Nanobody mutations against a bacterial DUF465 domain-containing protein

The target was a bacterial DUF465 domain-containing protein, or possibly one domain of it.

Target sequence: MSIRMLARDLYRLEKEVEELEKELNRAPLEQRPELKDRLRKLKADRNKLRRALEGSKEPPAYRQPR

Starting nanobody (VHH) sequence: EVQLVESGGGLVQPGGSLTLSCAASGFTVSTNLMAWYRQAPGKKRELVAGILPTGYTIYDDSVKGRFTISRDNAKNSVYLQMNSLRAEDTAVYYCARIDPDSDDDDYDVWGQGTLVTVSS

A model of the two together, with the target as the first chain:
Amino acid sequence: MSIRMLARDLYRLEKEVEELEKELNRAPLEQRPELKDRLRKLKADRNKLRRALEGSKEPPAYRQPR
Amino acid sequence: EVQLVESGGGLVQPGGSLTLSCAASGFTVSTNLMAWYRQAPGKKRELVAGILPTGYTIYDDSVKGRFTISRDNAKNSVYLQMNSLRAEDTAVYYCARIDPDSDDDDYDVWGQGTLVTVSS
């Protein structure tokens, strides 16, 4: 699997995490335990993909290269 | 209209450093998967670095520890800091927006490219 495909898959998975977080925030209390469990599992999958891409390096705060 | 314009390429000696810039218009870099590709003569284009909307960065093994991708959201720009340059880094470098819905890089948006030559 190419690095492009891994990056694209990680982008999609990050979007899925974001959407599930929004769903949890607006969900009734009785639905939240299931949604939290799904979110935990989805984040675990995201973290596995991040490790495959070796993205654990300390990020520089490089916002303006002047 | 969507446009990517690279700059900063040039001639540099082995071990040297160079900073590439990519100015984007027509879309917001901070909400997109942005990348740098390179293409050496006679070779296929290859992704060398990527940055996700979350700020998470991705690198090809050949450039890890030497190249750093970053972005400036206020300037709607992406950068590639290249250190410890080697002859095999000689290529045309392209800024790109990766299409999140395609396996094929033909649907990515590309700039014109900027030439980096690493030579003694």
């Amino acid at each position: 699997m190419s690095i492009r495909m891994l990056a694209r898959d990680l982008y999609r998975l990050e979007k899925e995490v974001e959407e599930l977080e929004k769903e949890l925030n607006r969900a009734p209390l009785e639905q939240r335990p299931e949604l939290k469990d799904r979110l935990r599992k989805l984040k675990a999958d995201r973290n596995k993909l991040r490790r495959a891409l070796e993205g654990s390096k300390e990020p520089p705060a490089y916002r303006q290269p002047r | 209209e969507v446009q990517l314009v690279e700059s900063g390429g040039g001639l540099v000696q082995p071990g040297g450093s160079l900073t590439l810039s990519c100015a984007a218009s027509g879309f917001t870099v901070s909400t997109n998967l942005m990348a740098w590709y390179r293409q050496a003569p006679g070779k296929k284009r290859e992704l060398v670095a990527g940055i996700l909307p979350t700020g998470y960065t991705i690198y090809d093994d050949s450039v890890k520890g030497r190249f750093t991708i970053s972005r400036d959201n206020a300037k709607n720009s992406v950068y590639l800091q290249m250190n410890s340059l080697r002859a095999e880094d000689t290529a045309v470098y392209y800024c790109a927006r990766i299409d999140p819905d395609s396996d094929d890089d033909d649907y990515d948006v590309w700039g014109q490219g900027t030439l980096v030559t690493v030579s003694s």

All structures and outcomes described here were predicted computationally, and none was verified by measurement.

Trial 1 made L33Q in the binder's CDR1, where the leucine lay against target A7 and Y11. Computed binding went down relative to the starting design. The variant could not be placed reliably on the target, but a polar amide probably suited the alanine and aromatic ring less well than leucine had.

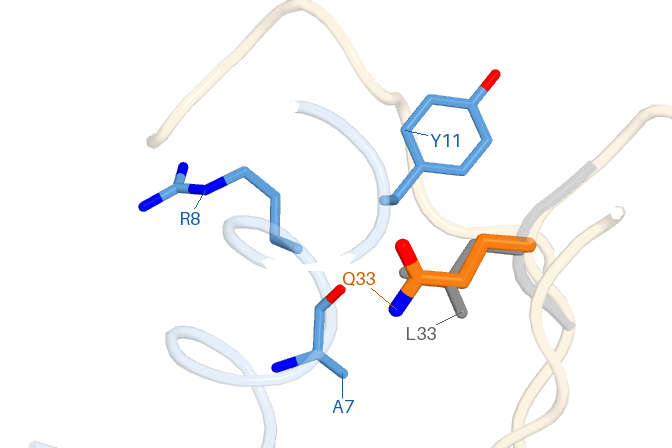
L33Q laid onto the earlier design's pose beside target A7, R8 and Y11, with the old side chain in gray, the new one in orange and target residues in blue. Each close-up shows one of several predicted models, with close polar atoms joined by dashes; the text counts only contacts that most of the models share.

Trial 2 tested T31M+T57D. Binder T31 in CDR1 only grazed target Y11, and binder T57 in CDR2 had no consistent contact. The pair underperformed the starting design in silico. No dependable binding arrangement emerged, and the sparse original contacts did not reveal which mutation was responsible.

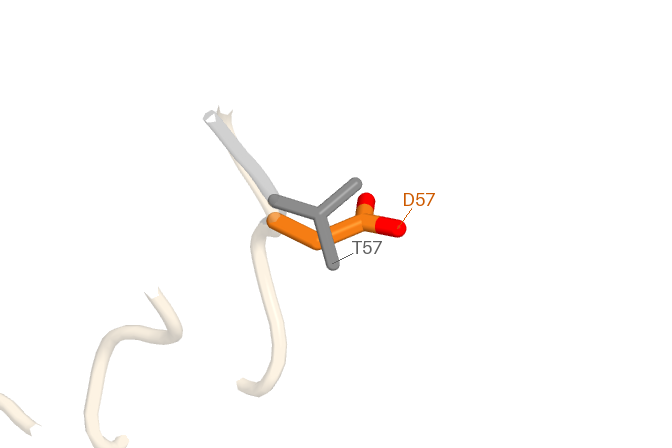
T57D, with no target residue near enough to draw.

Trial 3 introduced S102Y+D104Q in CDR3. The backbone of binder S102 hydrogen-bonded to target R4 and R8, while binder D104 made only glancing contact with R4. Predicted affinity stayed about level, and the starting design was retained. Y102 kept the backbone bonds, and the Q104 backbone bonded to target R4. Position 102 probably tolerated a much larger side chain because it engaged the target through its main chain.

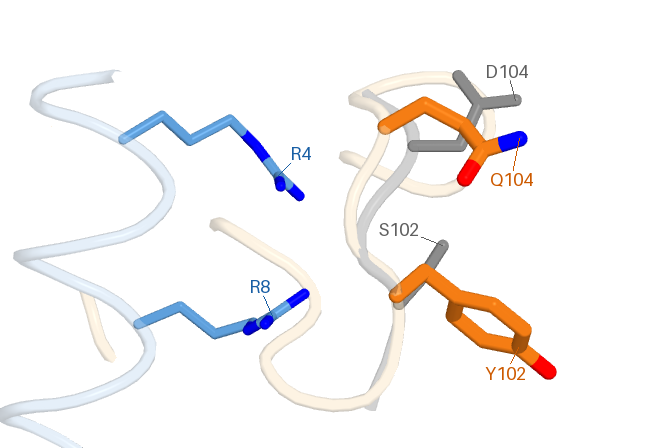
S102Y+D104Q beside target R4 and R8.

Trial 4 made D103N, also in CDR3. The aspartate formed a salt bridge with target R8, and its backbone hydrogen-bonded to target R4. Computed binding was essentially unchanged, and the mutation was not kept. N103 preserved the backbone bond and met R8 with a hydrogen bond, suggesting that a neutral polar partner was enough at this position.

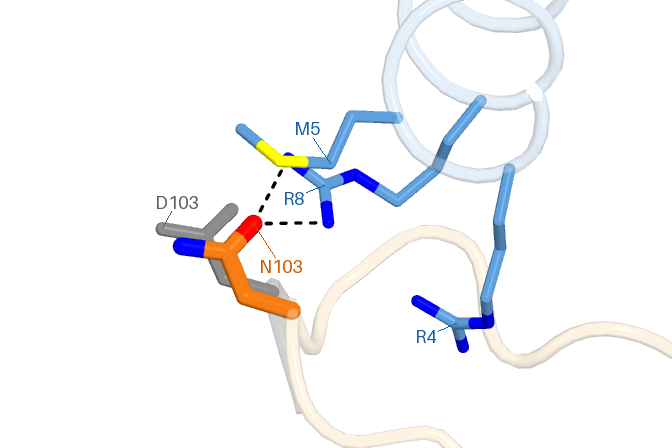
D103N with target R4, M5 and R8.

In trial 5, P100D replaced a CDR3 proline that rested on target Y11 and hydrogen-bonded through its backbone to target R12. The variant was a poorer predicted binder than the starting design. Its position on the target was uncertain. Aspartate may have given up both the nonpolar contact with the tyrosine and the rigidity that proline lent the loop.

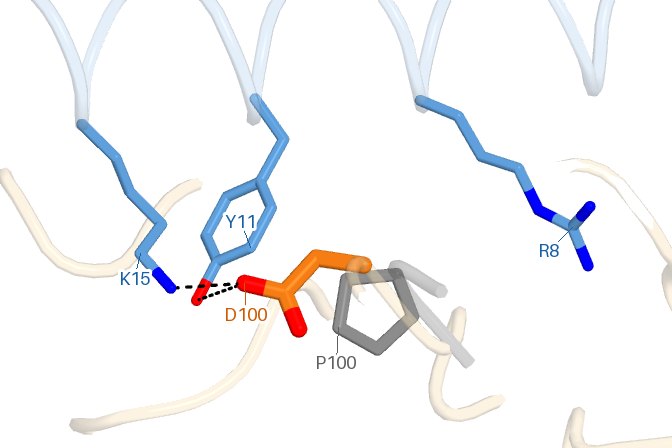
P100D near target R8, Y11 and K15.

Trial 6 made Y56F in CDR2. The tyrosine sat against target L10 and R50 and hydrogen-bonded to the R50 backbone. Predicted affinity rose, and this became the best design so far. F56 lost the hydrogen bond but lay against target L53 and E54 as well as L10 and R50. Without a hydroxyl to accommodate, the ring apparently settled more fully among the leucines and the nonpolar stretches of the charged side chains.

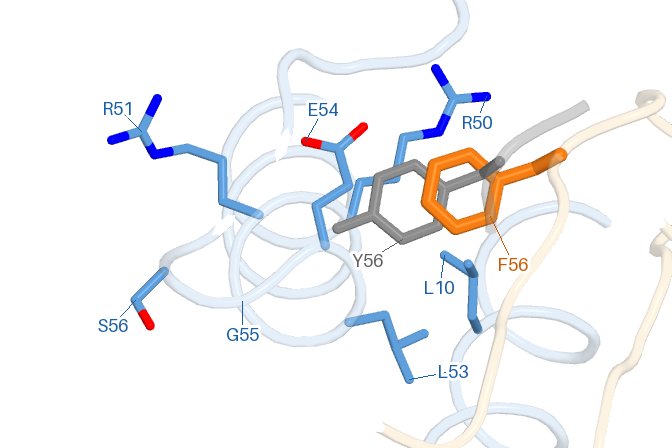
Y56F among target L10, R50, L53, E54 and their neighbors.

Trial 7 added T31N to the Y56F design, in which the backbone of binder T31 hydrogen-bonded to target Y11. The two designs performed alike in silico, so threonine stayed. N31 made the same backbone bond, which probably depended little on which small polar side chain was attached.

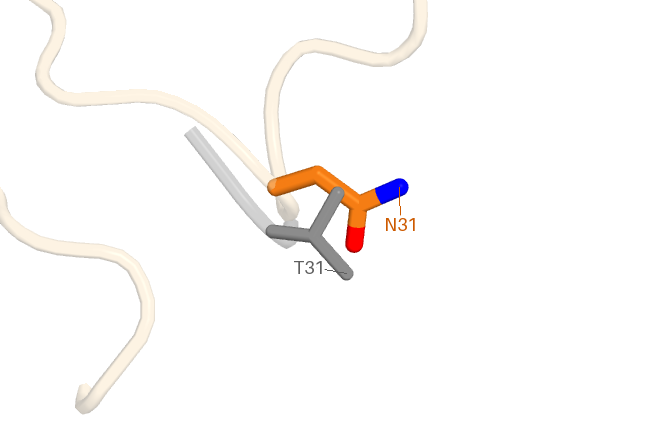
T31N, with no target residue close enough to show.

Trial 8 tested P53L at a CDR2 proline that lay against target Y11. Computed binding went down sharply, and no reliable complex was predicted. Leucine is also nonpolar, so the likely loss was something particular to proline, either its compact fit against the tyrosine or its hold on the shape of the loop.

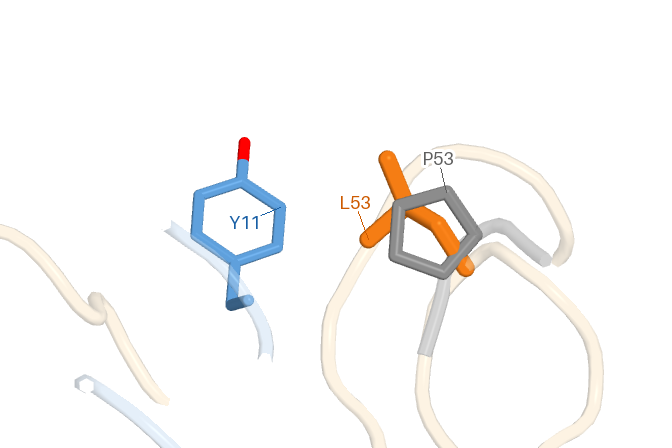
Binder mutation P53L next to target Y11.

Trial 9 made T54S at the next CDR2 position, where threonine pressed against target E14. The mutation was expected to enhance affinity and joined Y56F in the best design so far. S54 formed a hydrogen bond with E14. Removing the threonine methyl group may have freed the hydroxyl to turn toward the carboxylate.

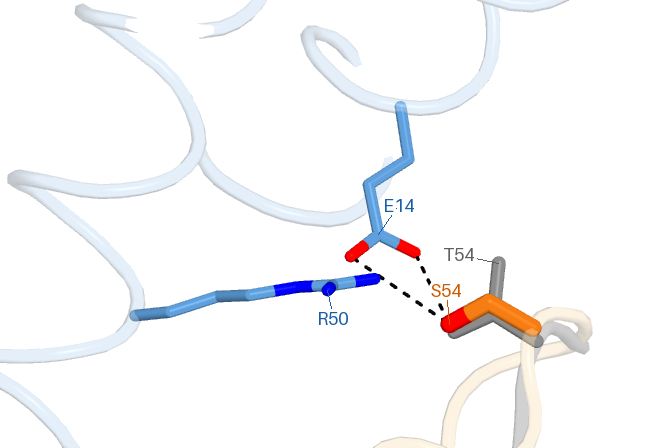
T54S beside target E14 and R50.

Trial 10 combined D104L+D108N in CDR3. Binder D104 only brushed target R4, whereas binder D108 formed a salt bridge with it. Predicted affinity fell. L104 remained marginal, and N108 had no lasting contact. Binder D105 took up a salt bridge with R4, but binder I98 lost its contact with that arginine, and binder T31 lost its backbone bond to target Y11. Removal of the D108 charge was the likelier cause, although neither mutation was tested alone.

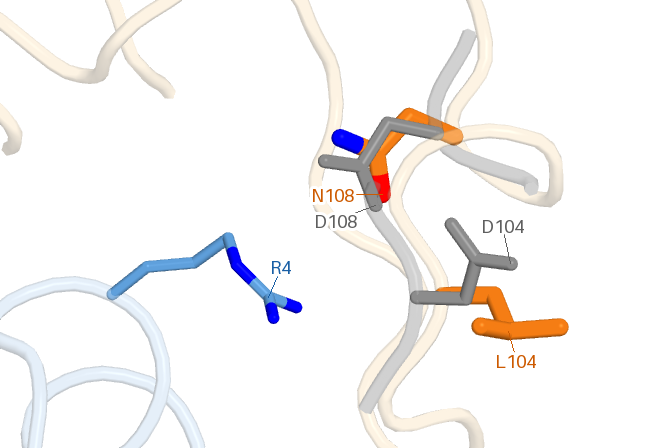
D104L+D108N around target R4.

Trial 11 paired I58L+D105E. Binder I58 in CDR2 touched target A7 and L53, and binder D105 in CDR3 lay along target R4. The variant outperformed the best design so far in silico, and both mutations were carried forward. L58 contacted only A7 in this prediction, and E105 stayed against R4. Target R8 gained packing from binder L33 and I98 and a hydrogen bond from the backbone of binder D99. A closer fit around R8 may have explained the gain, which could not be assigned to either mutation.

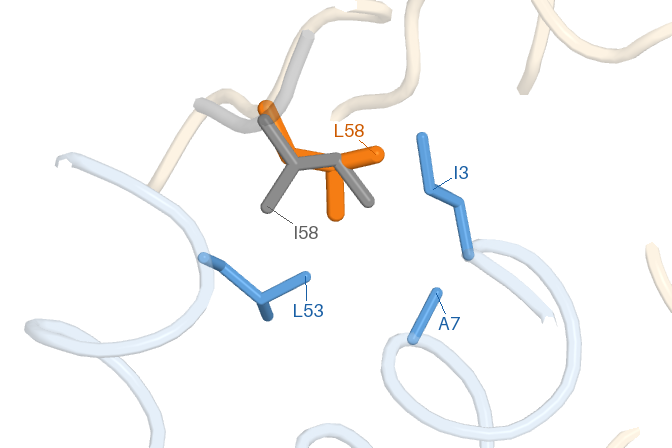
I58L with target I3, A7 and L53.

Trial 12 made F56L+D108Y. Binder F56 nestled among target L10, R50, L53 and E54, and binder D108 held its salt bridge to target R4. The result was a much poorer predicted binder, with no trustworthy placement on the target. Losing an aromatic ring in CDR2 and a charge pair in CDR3 plausibly weakened separate anchors at once, though their shares were unknown.

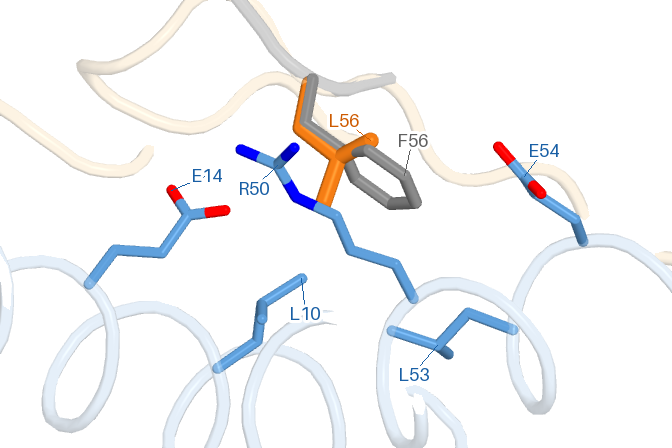
F56L laid onto the earlier design's pose, with target L10, E14, R50, L53 and E54.

Trial 13 introduced Y107D at a CDR3 position with no consistent target contact. Computed binding went up, making this the best design so far. D107 did not engage the target steadily either, and the backbone bond from binder D99 to target R8 disappeared, so the contacts did not explain the gain. Longer-range attraction to the arginine-rich target helix, or a change in the loop's preferred shape, may have contributed.

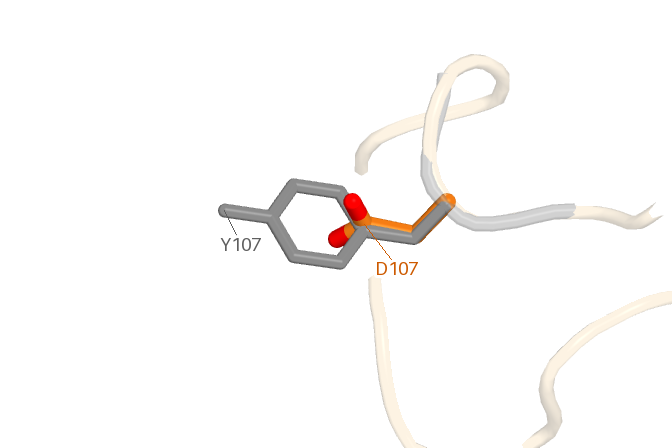
Y107D, with no target residue within drawing distance.

Trial 14 tested F56Y+D107L, returning a hydroxyl to the ring that lay among target L10, R50, L53 and E54 and replacing an aspartate that had no steady partner. Predicted affinity fell steeply. Binder Y56 hydrogen-bonded to target E54 and the R50 backbone but no longer reached target L53. Binder L58, which touched L53 again in the best design so far, also lost that contact, and binder L47 left target I3. The new hydrogen bonds, and a restored one from the binder D99 backbone to target R8, apparently did not repay the lost nonpolar packing. This agreed with trial 6, although D107L could also have contributed.

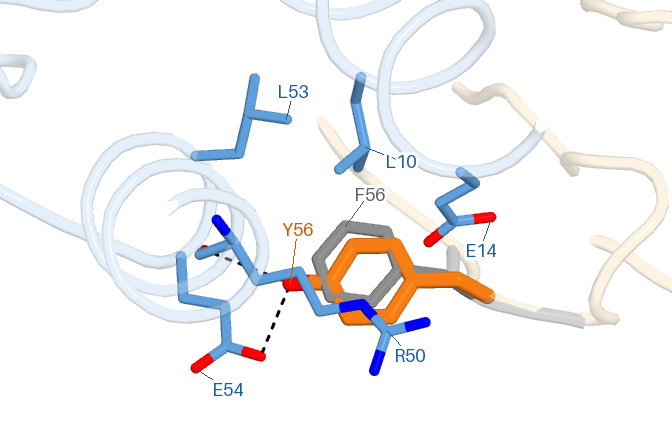
F56Y among target L10, E14, R50, L53 and E54.

Trial 15 combined L33F+E105Q. Binder L33 lay against target A7, R8 and Y11, and binder E105 against target R4. The variant underperformed by a wide margin in silico. F33 kept the same neighbors, while Q105 scarcely reached R4. Binder Y37 gained a hydrogen bond to R4, but that arginine lost its contacts with binder I98 and the D103 backbone, and target R8 lost its bond to the binder P100 backbone. The bulkier ring, the missing charge or both may have shifted CDR3 on the helix.

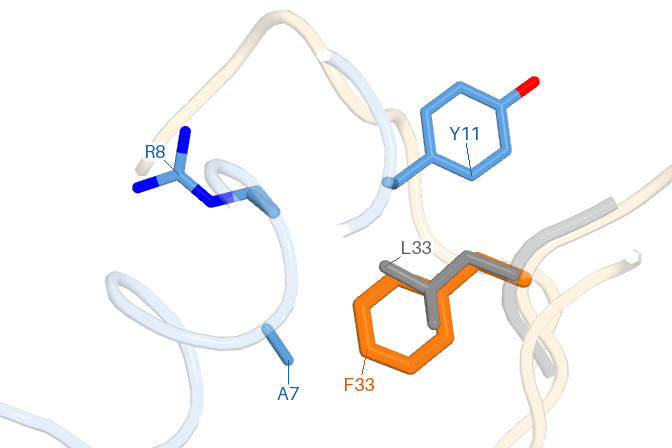
L33F beside target A7, R8 and Y11.

In trial 16, S54K replaced the serine that hydrogen-bonded to target E14. The mutation was expected to reduce affinity. K54 lay against E14 without forming a hydrogen bond or salt bridge. Despite its complementary charge, lysine was probably too long to bring its amino group onto a carboxylate so close by.

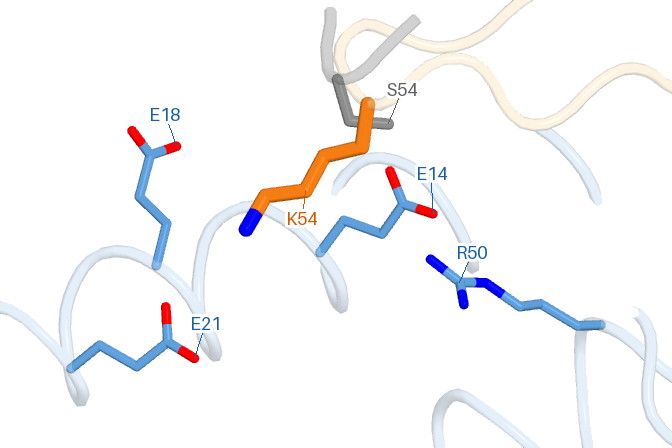
S54K near target E14, E18, E21 and R50.

Trial 17 made F56R+L58I in CDR2. Binder F56 contacted target L10, R50, L53 and E54, and binder L58 contacted target A7 and L53. Computed binding went down greatly. I58 kept the same partners, but R56 lost L53 and E54 and put a positive charge near target R50. Repulsion and reduced packing at binder position 56 were the likeliest explanation, although the trial did not separate the mutations.

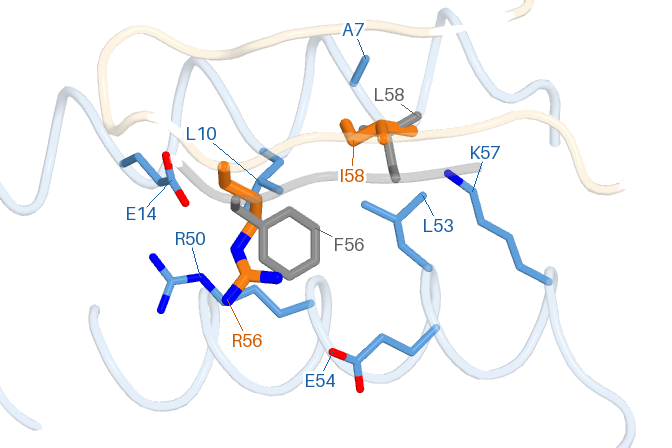
F56R+L58I with target residues including A7, L10, R50, L53 and E54.

Trial 18 tested S54Y, again changing the serine bonded to target E14. This variant was a far poorer predicted binder than the best design so far. Y54 leaned on E14 and hydrogen-bonded to target E18 instead, and the binder D99 backbone regained its bond to target R8. Like threonine and lysine, tyrosine touched E14 without bonding to it, which suggested that the site favored a small residue able to make that particular bond.

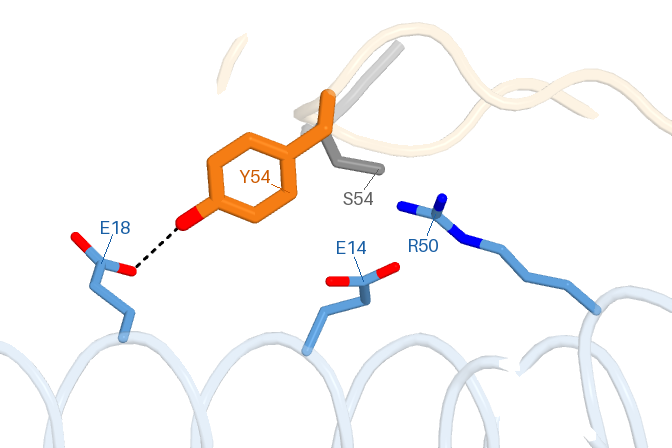
S54Y near target E14, E18 and R50.

Trial 19 paired T31V+F56L. Binder T31 was only lightly in contact with target Y11, while binder F56 covered target L10, R50, L53 and E54. Predicted affinity fell by a large amount. The V31 backbone hydrogen-bonded to Y11, but L56 reached only L10 and R50, and binder L58 lost target L53. Leucine seemed too small to cover the patch as the ring had. That reading fitted trial 12, although F56L was never tested alone.

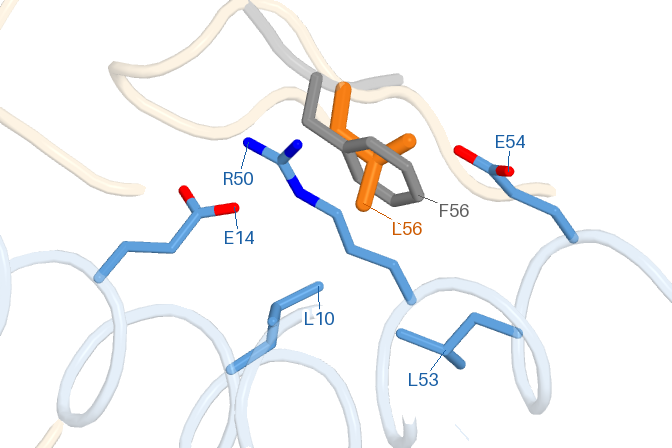
F56L among target L10, E14, R50, L53 and E54.

The best design overall came from trial 13 and carried T54S+Y56F+I58L+D105E+Y107D. It was a far better predicted binder than the starting design, and its interface was modelled with confidence.

Final sequence: EVQLVESGGGLVQPGGSLTLSCAASGFTVSTNLMAWYRQAPGKKRELVAGILPSGFTLYDDSVKGRFTISRDNAKNSVYLQMNSLRAEDTAVYYCARIDPDSDDEDDDVWGQGTLVTVSS

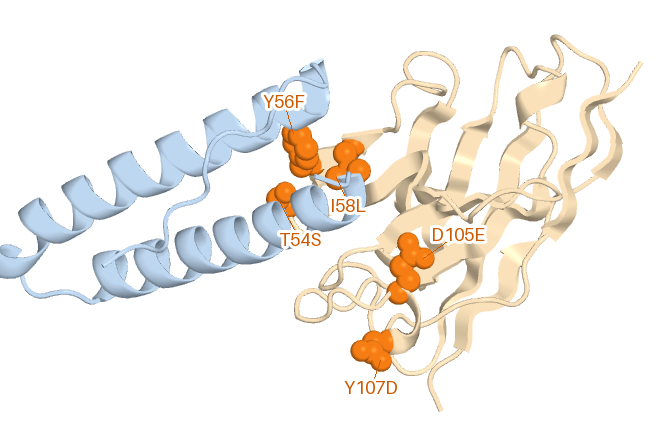
The whole final complex, with the target in pale blue, the binder in pale orange and the side chains that differ from the start as orange spheres.

Taken together, the predictions favored a closely fitted nonpolar surface against the target's helices. Phenylalanine was the best residue tried at binder position 56, where it covered target L10, R50, L53 and E54. Binder L58 lay against target A7 and L53, binder L52 against target L10 and Y11, and the binder's framework L47 against target I3 and R4. Binder L33, P53 and P100 gathered around target Y11, and a single mutation at each lowered computed binding.

On the polar side, the predictions favored a small hydrogen-bond donor, serine, at binder position 54 opposite target E14, and an acidic CDR3 facing the target's arginines. The backbones of binder P100, S102 and D103 supplied hydrogen bonds across target R4, R8 and R12. The salt bridge from binder D108 to R4 appeared worth preserving, though it was only changed in paired mutations, whereas position 103 accepted a neutral amide. Aspartate was preferred to tyrosine at binder position 107 despite having no steady contact. In the final model, the binder's framework also supplied hydrogen bonds, from D61 to target S56 and from K64 to the backbone of target L53 and E54.

The predictions argued against replacing the binder prolines at 53 and 100, placing glutamine at 33, or putting long or bulky side chains at 54. With less certainty, because the mutations came in pairs, they also disfavored phenylalanine at 33, leucine or a positive charge at 56, and loss of the acids at 105 and 108. They did not favor gaining a hydrogen bond at the expense of nonpolar contact around target L53.